The target is a polyketide cyclase from Actinomycetes.

Target sequence: MHLFECEAIFEAEPAAVWAVWTDVARWHEWDVSKEIARLDGPFQPGVSGWAKQRGTLGGSFTITVVEAGRRWVTECPMPMGKVIFDHVLEPVAGGRVRVVKKVDVEGGSAPLLRLLAPRMRREITESLAALESQVS

Starting nanobody, numbered straight along its chain: QVQLVEYGGGSVQAGGYLRLSCVASGSTSLILVMGWYRQAPGKERELVASISDAGSTHYADSVKGRFTISRDNAKNTVYLQMNSLKPEDTAVYYCAAFANIRGYSLYWGQGTQVTVSS

Modelled complex:
């Protein structure tokens, strides 16, 4: 079930955005919603990590897709379900990049998770703005 | 931790009504979404209705227009008003709470039986 997506056009090269966005251990340095983040191995499919948002105890995630420089997908397990984050970089004219983050939910808890979409949209919008400031 | 207790189940004739309530206790300020699931014999548990901490609601298609979910934040209570009941609404109804307590967790009540006779 698709919930929403957020996008922005950055005045930056796709490679610069990729380098910052995929450096999980440093997310807490620029993403105002993150207190800690780690990846328990190299940045590749099958590798799991952990991230803690401010005001929460955190949660695990697993990288499921990596298309280097262009796209990466994570899955966050939830009780009776999961949240899927799809991260896309699309070059556009003028040395710019279209940065997209898509959110899908699946499983028996999906109807409950759907009601969190406004909160998640605000957090992701803020995260993308912070990412832009790191690469511009 | 979150504890959920359901009230209000019972038996009614088709066309009747019931009102279920679910009282939450414990770490209730960390609850993000509450809802009602139901499980008929031999079937999987299915969503009936849900309500967020901001008041947004969602209903299964089978109950739209007949059931209403609401909440009283001061009492940490969620209600399900069930009107125009049908025999196919017969099930055990479970309160559920989705919270971010030591990670994301889904909490369940013990369930309350609803039986609708034709």

Every structure and binding outcome here is a computed prediction, and nothing has been measured.

## Serines in CDR2

Our template, the best design so far, is initially the starting nanobody. It cannot be placed reliably on the target, so its S52 and S56 have no known partners. True or false: S52T/S56I would boost predicted affinity?

False; it goes down. This variant cannot be placed either, so no contacts explain the loss.

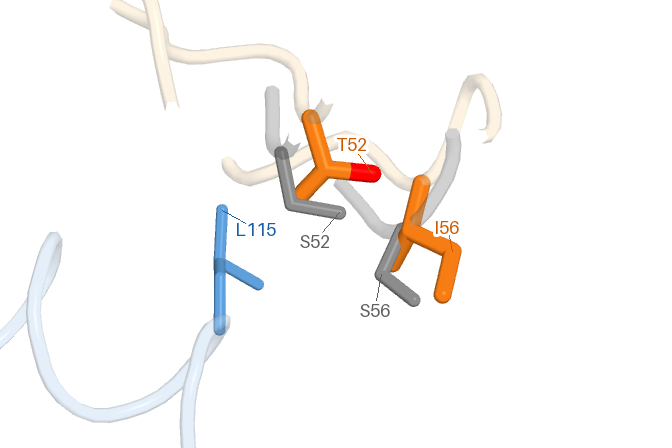
S52T/S56I near target L115, with old side chains in gray, new ones in orange and target residues in blue. In every panel, a dashed line is a polar contact in that particular model; some don't hold up in repeat predictions, and the text doesn't count them.

## Methionine at 98

The binder's F98, in CDR3, likewise has no established contacts. Can the F98M variant out-bind the template in the predictions?

No, it ties. Trading the ring for a flexible hydrophobic chain leaves the binding mode unresolved, and we keep F98.

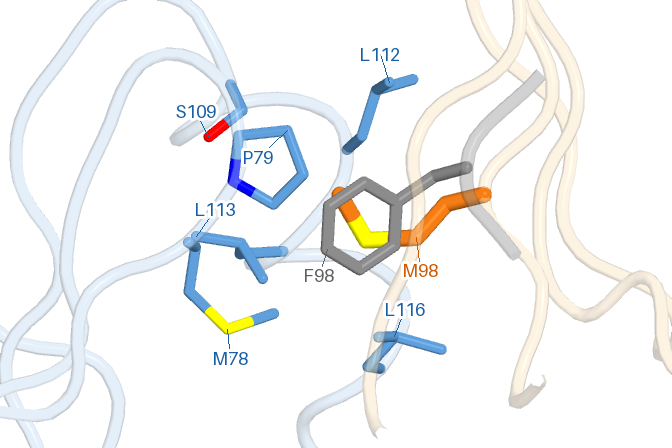
F98M with target M78, P79, S109, L112, L113 and L116.

## Aromatic side chains

S52W/G103Y/S105F puts rings at small CDR2 and CDR3 positions whose partners are unknown. Would you expect a better or a worse binder?

A worse one, as modelled. There is still no dependable placement, and we cannot single out any swap as the cause.

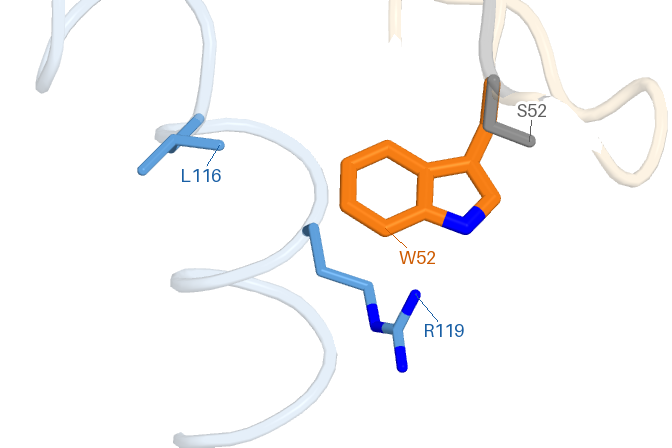
S52W near target L116 and R119, with the old binder overlaid on the new pose.

## Glutamates in CDR2 and CDR3

A54 in CDR2 and S105 in CDR3 also lack assigned partners. True or false: A54E/S105E would raise predicted affinity?

True, it goes up, and this variant becomes the template. The nanobody now takes a defined position, with E54 forming a salt bridge to R122 on a target helix and E105 only grazing target P79. The charge pairing is a plausible anchor, although the swaps arrive together and we cannot divide the credit.

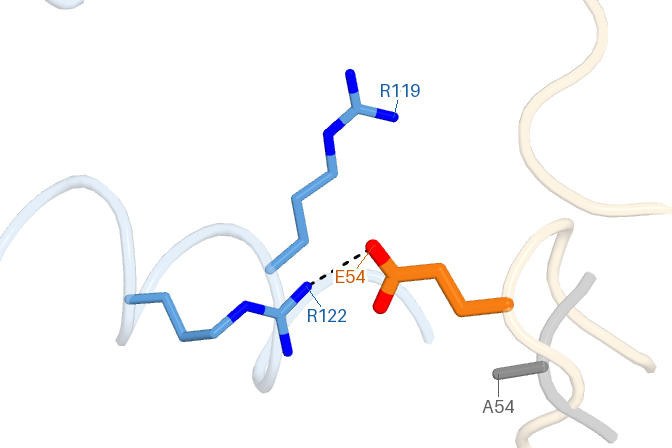
A54E with target R119 and R122.

## Methionine at 104

In CDR3, Y104 rests against the target's M78 and P79. Is Y104M predicted to out-bind the template?

Yes, and we carry it forward. M104 keeps the contact with M78, though not with P79. A flexible, nonpolar chain may fit this greasy spot more easily than a rigid ring bearing a hydroxyl.

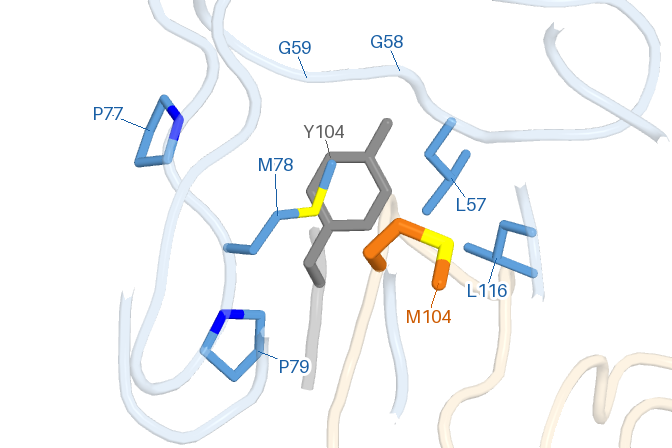
Y104M with target L57, G58, G59, P77, M78, P79 and L116.

## Lysine at 102

R102 in CDR3 lies against L57 on a target loop. What do you think R102K does to predicted binding: improve it or weaken it?

Neither; it stays comparable, and R102 remains. Lysine meets L57 too, probably because both side chains offer a long hydrocarbon stem.

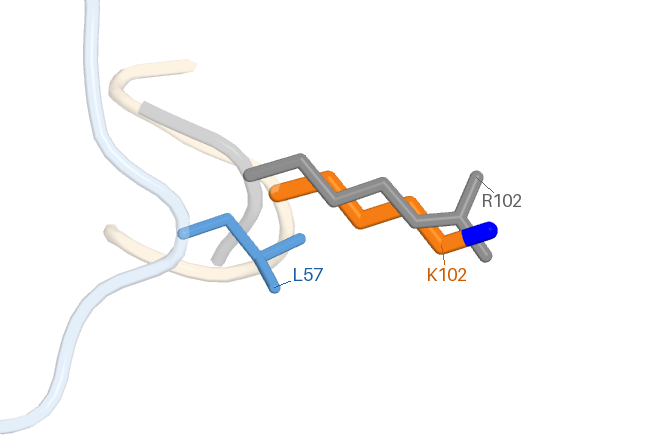
R102K beside target L57.

## Swaps across CDR1 and CDR3

G35 in CDR1 lightly brushes target L112, while in CDR3, R102 leans on L57 and L106 on the target's P79 and M80. True or false: G35E/R102V/L106N would strengthen predicted binding?

False; it drops sharply, and the nanobody loses its defined placement. Glutamate may force bulk and charge next to a leucine, valine may reach too little, and asparagine is a polar substitute in a hydrophobic contact. Any of these could be responsible.

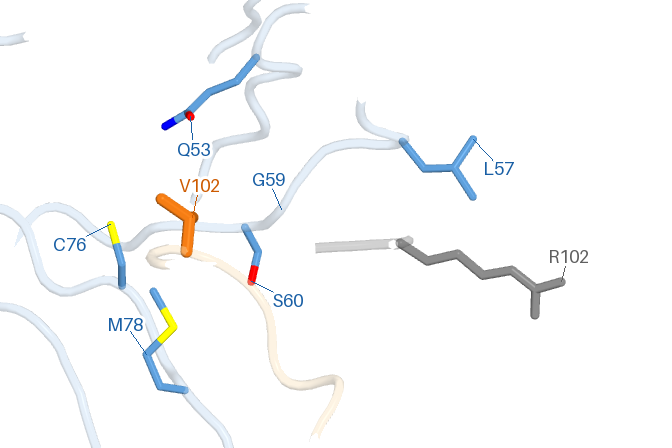
R102V overlaid on the earlier design's pose, with target Q53, L57, G59, S60, C76 and M78.

## Leucine at 101

I101 sits in CDR3 without any persistent contact with the target. Can I101L beat the template on predicted affinity?

No, they finish level, so I101 stays. Leucine finds no lasting partner either, and reshaping a side chain away from the interface seems to matter little.

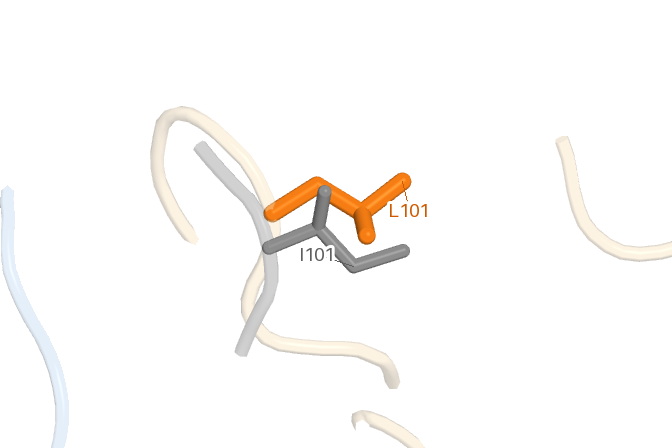
I101L, with no target residue near enough to be drawn.

## Aspartate at 54

In the current template, the binder's E54 forms salt bridges with target R119 and R122. Would you judge that E54D makes a better or a worse binder?

A far worse one, by prediction. D54 holds no steady contact, and a new contact between the binder's L32 and target R119 does not compensate. Aspartate keeps the charge but is one methylene shorter, which suggests that reach matters here.

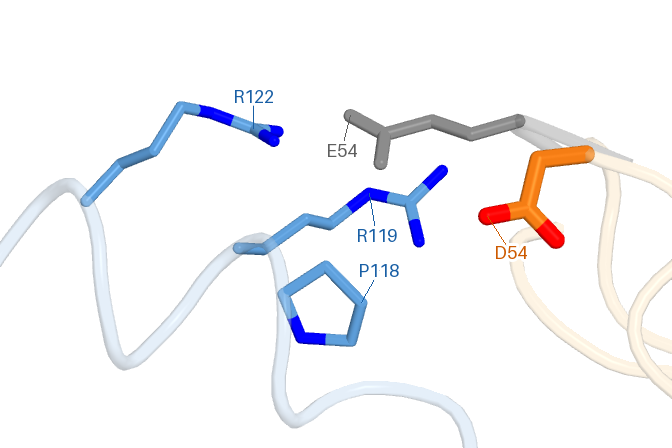
E54D with target P118, R119 and R122.

## Tyrosine at 56

The binder's S56, in CDR2, only skims L115 and P118 on the target helix. True or false: S56Y would lift predicted affinity?

True, it rises, and Y56 joins the template. The tyrosine settles against P118. An aromatic face pairs well with a proline ring, and it probably covers surface that serine is too small to use.

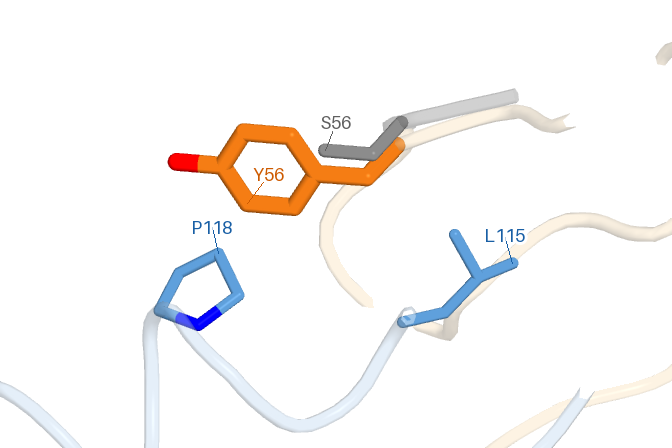
S56Y with target L115 and P118.

## Isoleucine at 54

Return to the binder's E54, still paired with target R119 and R122. Could the E54I variant out-bind the template in the model?

No, it falls short. Isoleucine cannot form salt bridges and makes no lasting contact instead. Taken with the aspartate result, this suggests the position needs both negative charge and length, so we keep E54.

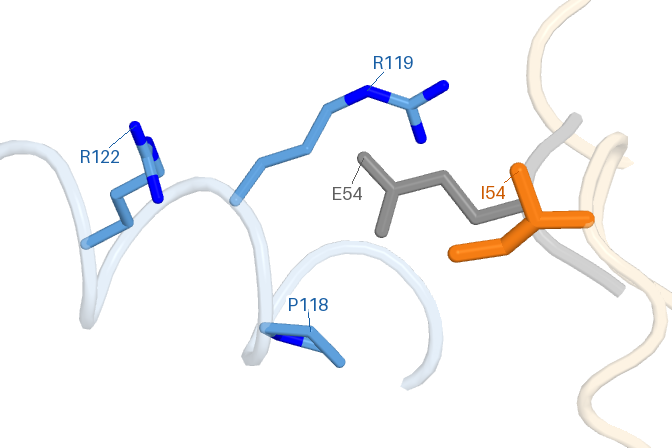
E54I with target P118, R119 and R122.

## Position 102 revisited

In the template containing Y56, the binder's R102 has no consistent target contact. In this setting, does R102K give a stronger or a weaker predicted binder?

Neither; the two are comparable. K102 does lie against target L57, but that contact brings no evident advantage, and arginine stays.

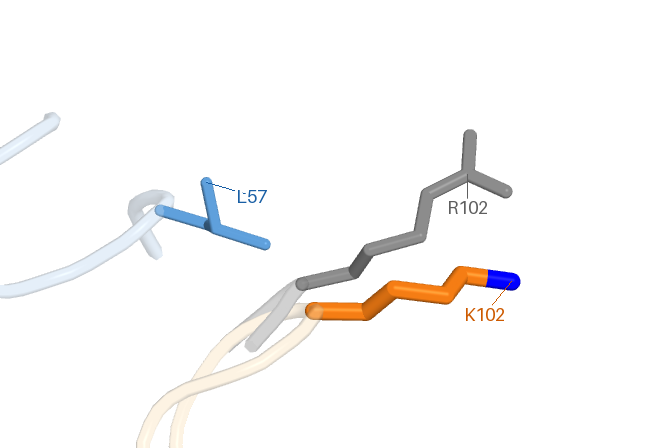
R102K and target L57.

## Positions 52 and 100

S52 in CDR2 sits against target L115, and N100 in CDR3 hydrogen-bonds to the backbone of target T56. True or false: S52K/N100Y would increase predicted affinity?

False; it falls steeply, and the variant can no longer be positioned with confidence. A long, charged lysine may crowd the spot where serine meets L115, or tyrosine may fit poorly beside the T56 loop. The paired swaps leave the cause open.

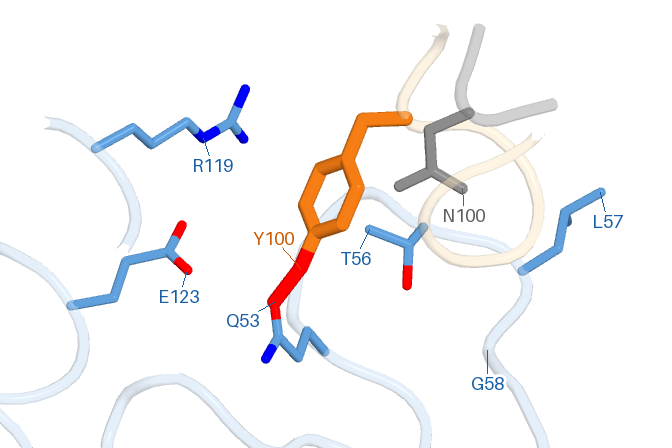
N100Y with target Q53, T56, L57, G58, R119 and E123.

## Positions 51, 98 and 100

I51 in CDR2 grazes target L115. In CDR3, F98 contacts the target's P79, S109, L112 and L113, and N100 has its hydrogen bond to the backbone of target T56. Can I51L/F98L/N100K out-bind the template in the predictions?

Yes, it can, and all three swaps are carried forward. L51 still just brushes L115, L98 nestles against L112 and L113, and K100 lies along T56 without the hydrogen bond. The binder's M104 also picks up target P79. Perhaps the smaller leucine lets CDR3 settle differently, but no swap is tested alone. That backbone hydrogen bond, at least, appears dispensable.

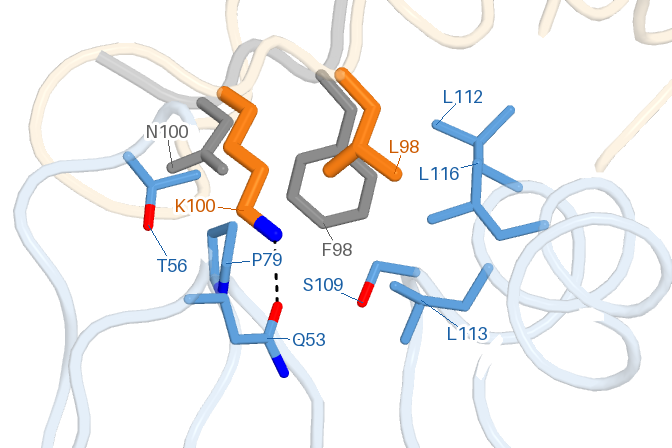
F98L/N100K with target Q53, T56, P79, S109, L112, L113 and L116.

## Phenylalanine at 57

The binder's T57, in CDR2, makes only glancing contact with target L115. Would you expect T57F to make a better or a worse binder?

Neither; predicted affinity stays about the same, and we keep T57. The ring gets no more purchase on L115 than threonine does, so extra hydrophobic bulk seems to go unused here.

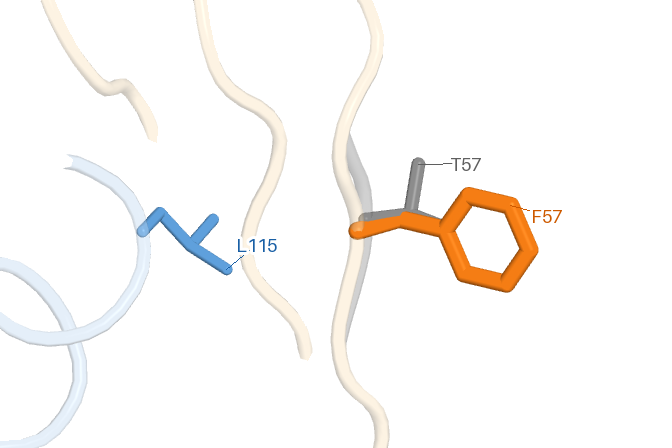
T57F near target L115.

## What does this target want?

The best design overall carries I51L/A54E/S56Y/F98L/N100K/Y104M/S105E. It is predicted to bind far better than the starting nanobody, with a confidently modelled interface.

Its sequence: QVQLVEYGGGSVQAGGYLRLSCVASGSTSLILVMGWYRQAPGKERELVASLSDEGYTHYADSVKGRFTISRDNAKNTVYLQMNSLKPEDTAVYYCAALAKIRGMELYWGQGTQVTVSS

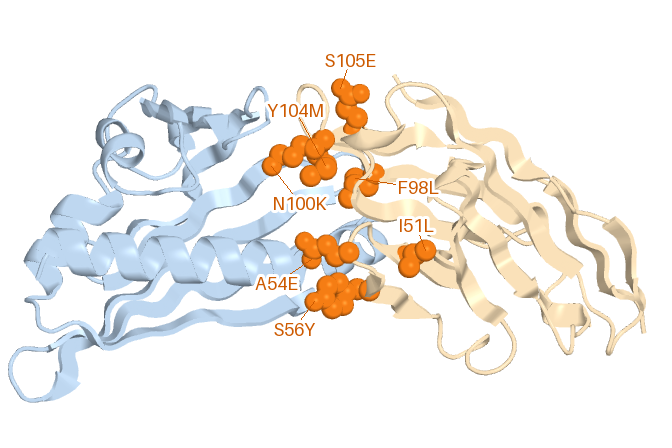
The whole final complex, with the target in pale blue, the binder in pale orange and side chains that differ from the start as orange spheres.

The predictions favor hydrophobic cover for the target's helical leucines. The binder's L32 meets L116, V33 meets L112, L115 and L116, and L98 meets L112 and L113, while a small S52 fits against L115. The framework helps too: L47 contacts target P111, and Y37 contacts L112 and hydrogen-bonds to the backbone of G108.

For the helix's arginines, they favor polar and acidic partners in CDR2. H58 hydrogen-bonds to target R114, D53 pairs with R119, and E54 reaches R119 and R122. Glutamate at 54 and tyrosine at 56, against target P118, are both supported by single swaps, as is methionine at 104.

That methionine joins the binder's L106 and W108 in a nonpolar cover over target M78, P79 and M80. Nearby, the long side chains of K100 and R102 lie against target T56 and L57, with lysine serving equally well at 102.

The predictions argue against shortening E54 or removing its charge. Larger residues at binder position 52, charge at 35, valine at 102 and a polar residue at 106 also deserve caution, though each appears only alongside other swaps. The changes tried at binder positions 57 and 101, which have little or no contact with the target, bring no predicted gain.